Side-chain requirements for a minibinder against a MerR family regulator

A binder at this site must satisfy the backbone hydrogen-bonding groups of an exposed strand edge while fitting the mixture of nonpolar, polar and acidic side chains around it. The target is a bacterial MerR HTH family regulatory protein, possibly a single domain of it. All structures and binding effects described here are computed, not measured, and may be mistaken.

Target sequence: MKYSVRTIEHEYSPSEVARVSGVSTSLQRDWRRRDVIKGRTDGWNKYDLSDVIRMTVMRAFTQSGISLETAESVSNLAVLPVIDELVRWDGVAVFTGDQLSAEQMERIRGAHVRGASGDEQFTFVALPEDEEGASAARLRNLADGERIMGMSGNFYGIALAHDLLAHRIAKLSPLPIIRFDVEVTAP

Starting minibinder: MSLEIARRNKKGGWYFFLLLDDDDDEAILPAVLVFSKDASDEEIEEALEEVAKRYEKLGFKVKISS

The two are predicted to dock like this:
């Protein structure tokens, strides 16, 4: 059986981003001025899911005392793992159109997050920050943060749990966030 | 708004969880402090005080507990 899939993600307004990420519309304007989030020159800003994840991560890190520059530079580490969490939740990621088997649906979810390591649970930044930049990584377990800290001489760090980030985003977003629209093209 | 910084002792290091005050089981802030097993008590206290001060500036009433 052959099929095509069209993926449709929710487009977030600035007010929706503020609700979900904790980055107020005034802070969004400041961050655009500083070039740490995308700017738009033609009308109202719209944000995609990866933008919302990055901004949520940036807000959590800056609230914890990490500089905006470091928070921006490491924010992308969480994007694919958080989407990997979201695509597995009923109601958050939905299938529409022609019916597929559970195995086919899982292949579509897997293709959407190709490259994600499903066992990396945290995005981690080693602290204190140093002048050469941030030591950061995705971690399977919190204990693995010891390796990152030891490599850079840091003695602590901040970890953001991908499942808790996904939960927050799902709880506060209009649903569905992701729609896989399926069309069978050949029997 | 209230925030509790709670200490957990885990294999391979010290872990501190930033917990939001309320009855929401999902109120755990997604941020976790992780300390090297070689960090001194003084380094840990200084870092915890710095994090608590940061959240107090954001309007949280912060409690550090062990």

The binder's third strand pairs with the target's backbone at G157, A159 and A161, and the following loop meets the target's E146 and F155. The binder's helix reaches the target's Y156 and the stretch from T62 to G65. Each trial mutates the best design so far, called the parent sequence, and is compared with it.

The first trial, D38K, replaces a binder loop aspartate lying near the target's E146. Predicted affinity increases, and the mutation is kept. The lysine makes no lasting contact, so the gain probably comes from removing repulsion between like charges.

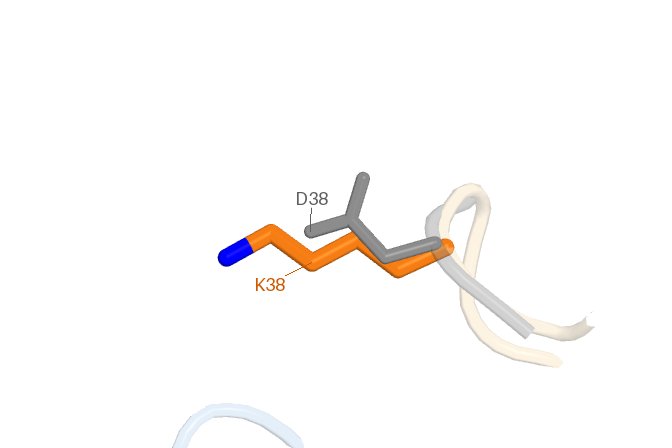
D38K, with the old side chain gray and the new one orange; target residues, blue in these close-ups, are too distant to appear here. These views use one predicted model apiece and draw its polar contacts as dashes; the text follows the consensus of the predictions, so the two can differ.

R54S shortens a helix arginine that hydrogen bonds to the target's T62 backbone and rests against G65. Predicted affinity increases greatly, and serine joins the parent sequence. It bonds to the target's backbone at Q63 and G65, while the binder's Y15 gains a hydrogen bond to the target's E146. A small hydroxyl likely suits this stretch of backbone better than a long, flexible cation.

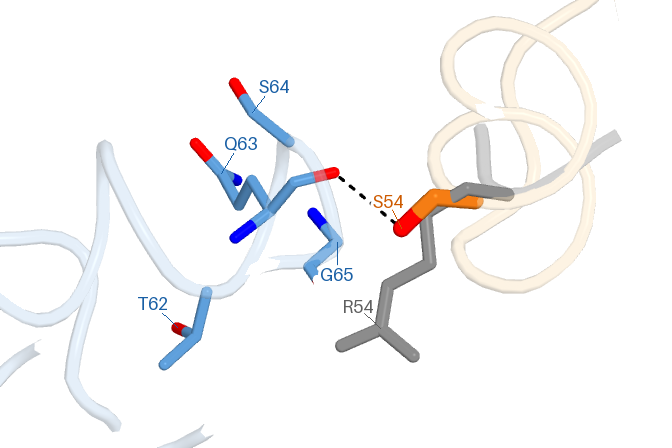
R54S beside target residues T62, Q63, S64 and G65.

Next door, Y55E replaces a tyrosine that lies against the target's Q63 and S64 and hydrogen bonds to S64. A large decrease in predicted affinity follows, and tyrosine stays. The complex cannot be modelled reliably, but losing the ring and placing a charge there are both plausible costs.

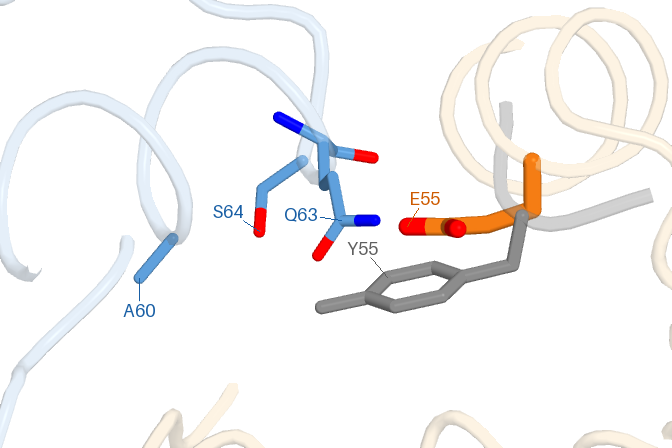
Y55E with target residues A60, Q63 and S64.

V34I enlarges a strand valine that touches the target's F124, E146 and M149 and pairs with its G157 backbone. Predicted affinity decreases, so valine remains. Isoleucine preserves the pairing but exchanges contact with E146 for L142, suggesting that the extra carbon fits this space less well.

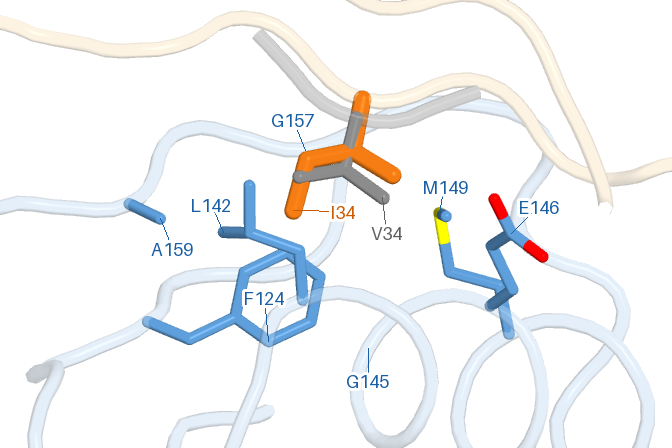
V34I among target residues including F124, L142, E146, M149 and G157.

The fifth trial combines Y15K and S36L. The strand tyrosine contacts the target's L142 and hydrogen bonds to E146, and the loop serine touches the target's F155 and pairs with its backbone. Predicted affinity decreases sharply, and neither mutation is retained. Lysine keeps only the L142 contact, while leucine adds contact with the target's E146 and M149. Trading a hydrogen bond to that carboxylate for a nonpolar neighbor may be costly, though the two effects cannot be separated.

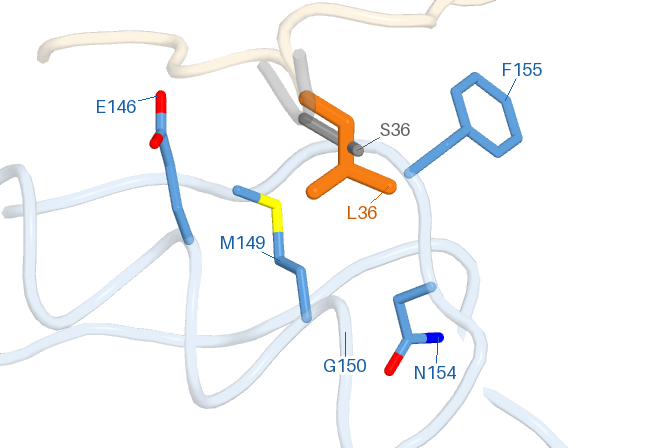
S36L with target residues including E146, M149 and F155.

I28L and Y55K together alter a strand isoleucine touching the target's L164 and the tyrosine beside its Q63 and S64. The pair is discarded after a steep decrease in predicted affinity. Leucine finds no stable partner, and lysine reaches Q63 but not S64. The binder's P30 also loses its backbone bond to the target's A161, so the disturbance appears to spread along the strand.

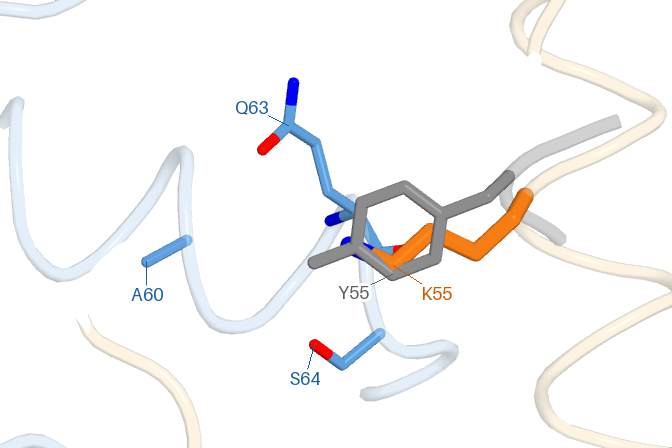
Y55K near target residues A60, Q63 and S64.

L18I and V51A change strand and helix residues that only graze the target's S64. Predicted affinity decreases markedly, leaving the parent sequence in place. Isoleucine still grazes S64 and alanine does not. The binder's E26 and L29 gain contacts with the target's R168, while its P30 loses those with A161 and L165. The original residues may support the binder's own fold, and with it the strand's position.

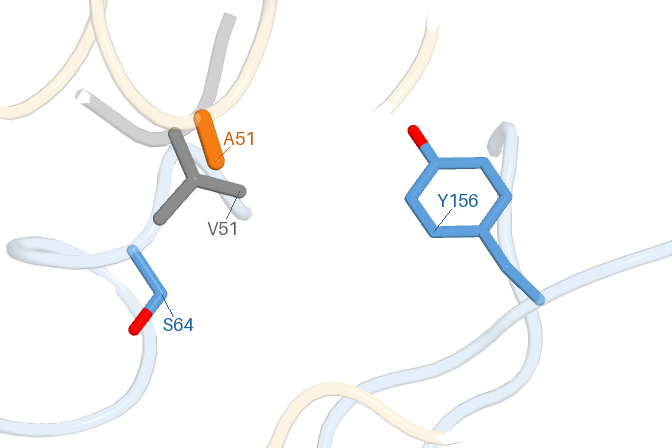
V51A with target residues S64 and Y156.

The eighth trial pairs L29M, at a strand leucine brushing the target's L164, with Y55L, at the tyrosine bonded to the target's S64. Predicted affinity decreases heavily, and both are dropped. No dependable binding arrangement emerges. Leucine lacks tyrosine's flat ring and hydroxyl, but methionine may share the blame.

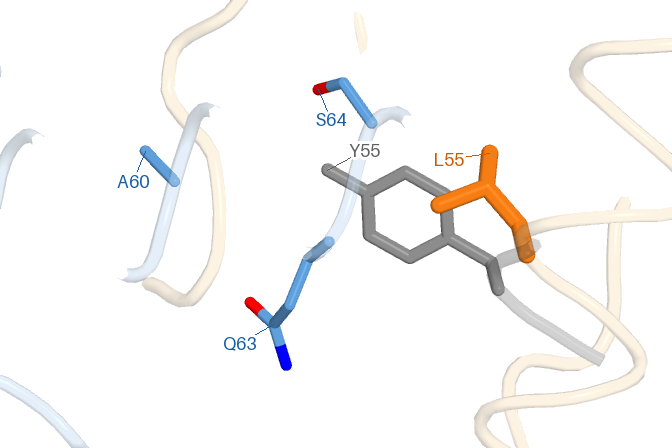
Y55L beside target residues A60, Q63 and S64.

V34I returns alongside S54R, replacing the valine against the target's F124, E146 and M149 and the serine bonded to its Q63 and G65 backbone. The decrease in predicted affinity is large, and the parent sequence stands. The placement is too uncertain to interpret, although both incoming residues fared worse in the earlier single comparisons.

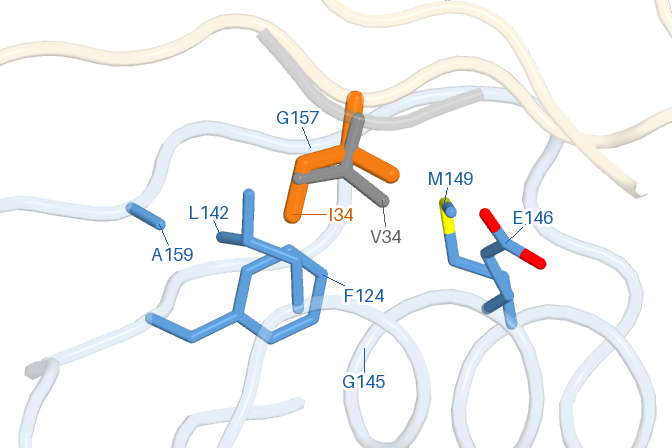
V34I with target residues including F124, L142, E146 and M149.

Y55Q puts a neutral amide in place of the ring that covers the target's Q63 and S64. Predicted affinity decreases substantially, and tyrosine is retained. Glutamine hydrogen bonds to the Q63 backbone but loses the packing and the bond to S64. Hydrogen bonding alone seems unable to replace what tyrosine supplies.

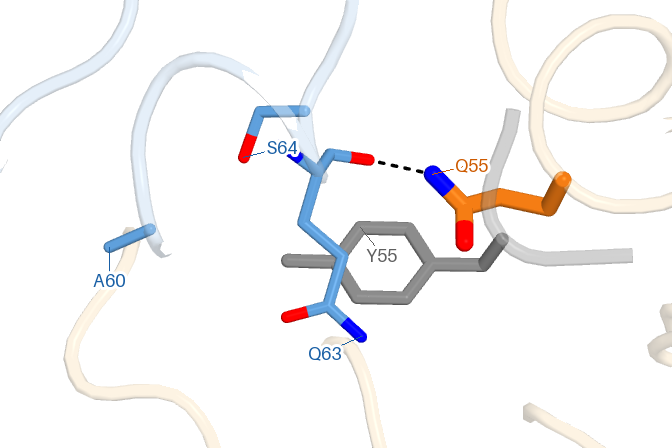
Y55Q near target residues A60, Q63 and S64.

P30A and V32I both lie in the pairing strand. The proline bonds to the target's A161 backbone and touches L164 and L165; the valine pairs with the target's A159 and touches L142. Predicted affinity increases, and both enter the parent sequence. Alanine only skims the target's A60 and L160, while isoleucine keeps valine's partners. The binder's Y15 loses its hydrogen bond to the target's E146, and its S36 gains one. The strand may seat better, but this trial cannot credit either mutation alone.

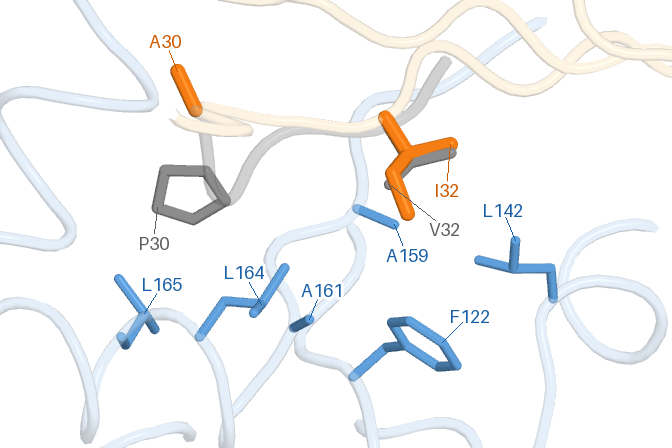
V32I and P30A with target residues including F122, L142, A159, A161 and L164.

K11D in a loop and E50K in the helix reverse two charges, neither in regular contact with the target. Both are carried forward, as predicted affinity increases. The aspartate stays clear and the lysine just reaches the target's Y156. The binder's K10 now touches the target's L142, and its Y15 bonds to the A143 backbone. The mutated residues' own contacts do not explain the gain.

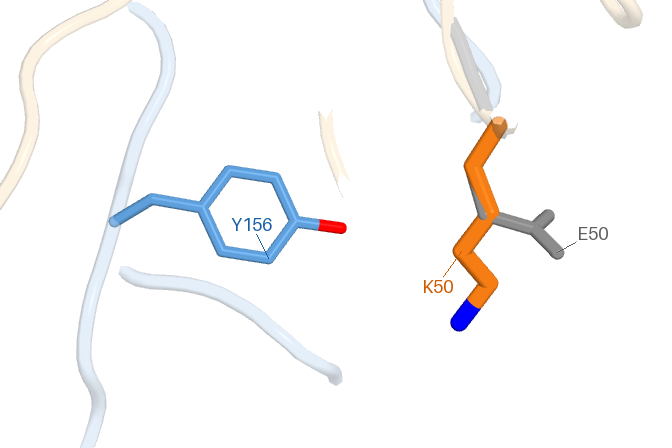
E50K beside target residue Y156.

I32V shortens the isoleucine that meets the target's L142 and pairs with A159. Predicted affinity decreases, so isoleucine stays. Valine keeps both interactions, but the binder's S36 and K37 lose their hydrogen bonds to the target's E146. The larger residue thus appears to contribute in its own right, perhaps by positioning the strand and the loop beyond it.

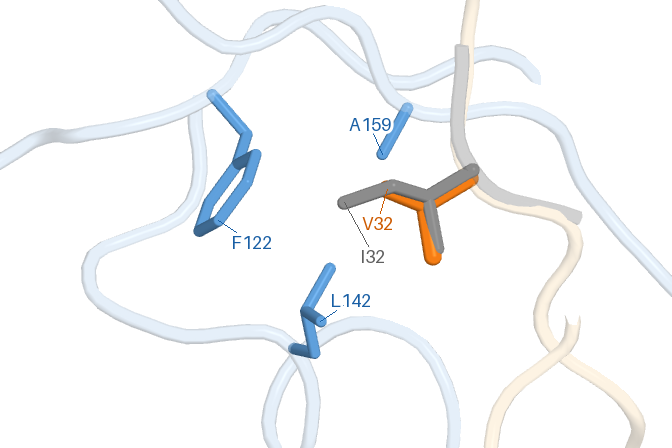
I32V with target residues F122, L142 and A159.

L33I moves the branch point of a strand leucine resting on the target's Y156 and I158. Predicted affinity is essentially unchanged, and the parent sequence is kept. Isoleucine touches only I158, suggesting that this position's contact with Y156 is dispensable.

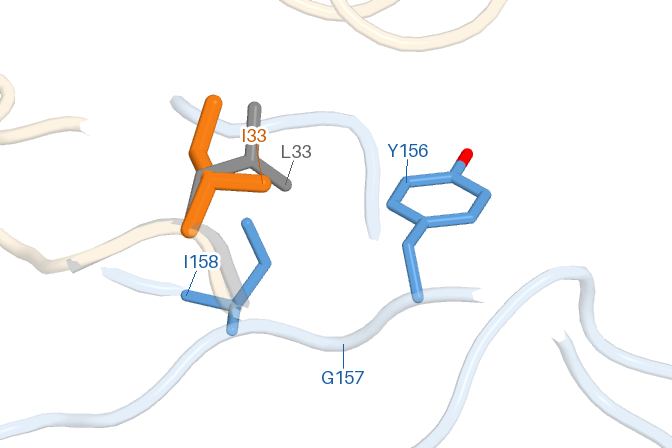
L33I with target residues Y156, G157 and I158.

A39G and A47I alter a loop alanine against the target's F155 and a helix alanine against its Y156. Predicted affinity decreases strongly, and neither is adopted. Glycine loses its contact, isoleucine touches both rings, and the binder's S36 and K37 no longer bond to the target's E146. A looser loop, crowding by isoleucine, or both could be responsible.

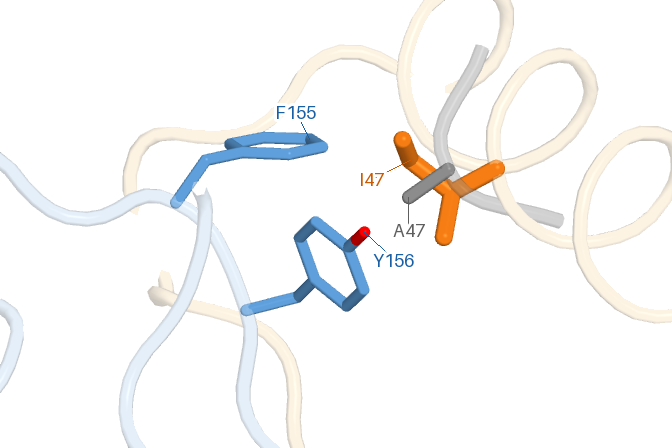
A47I beside target residues F155 and Y156.

The best design comes from the twelfth trial and carries K11D, P30A, V32I, D38K, E50K and R54S. Its interface is modelled with confidence, and its predicted affinity is far above that of the starting minibinder.

Final sequence: MSLEIARRNKDGGWYFFLLLDDDDDEAILAAILVFSKKASDEEIEEALEKVAKSYEKLGFKVKISS

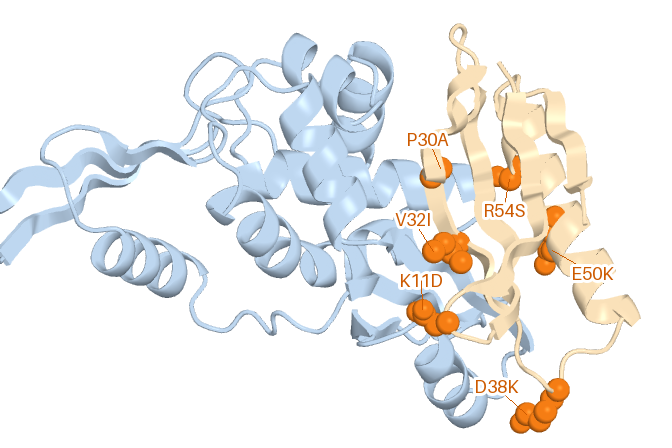
The final complex, with the target pale blue, the binder pale orange and side chains that differ from the start as orange spheres.

The predictions favor a binder strand paired with the target's G157 and A159 and fitted with closely sized aliphatic residues: isoleucine at 32 against the target's L142, valine at 34 against its F124, and leucine or isoleucine at 33 over its I158. On the helix, they favor a small hydroxyl at 54 for the target's Q63 and G65 backbone, and tyrosine at 55 for its Q63 and S64. An acid at 38 near the target's E146, arginine at 54, isoleucine at 34 and loss of Y55 are best avoided. Less certainly, since they changed only in pairs, the binder's Y15, L18, S36, A39, A47 and V51 are worth preserving.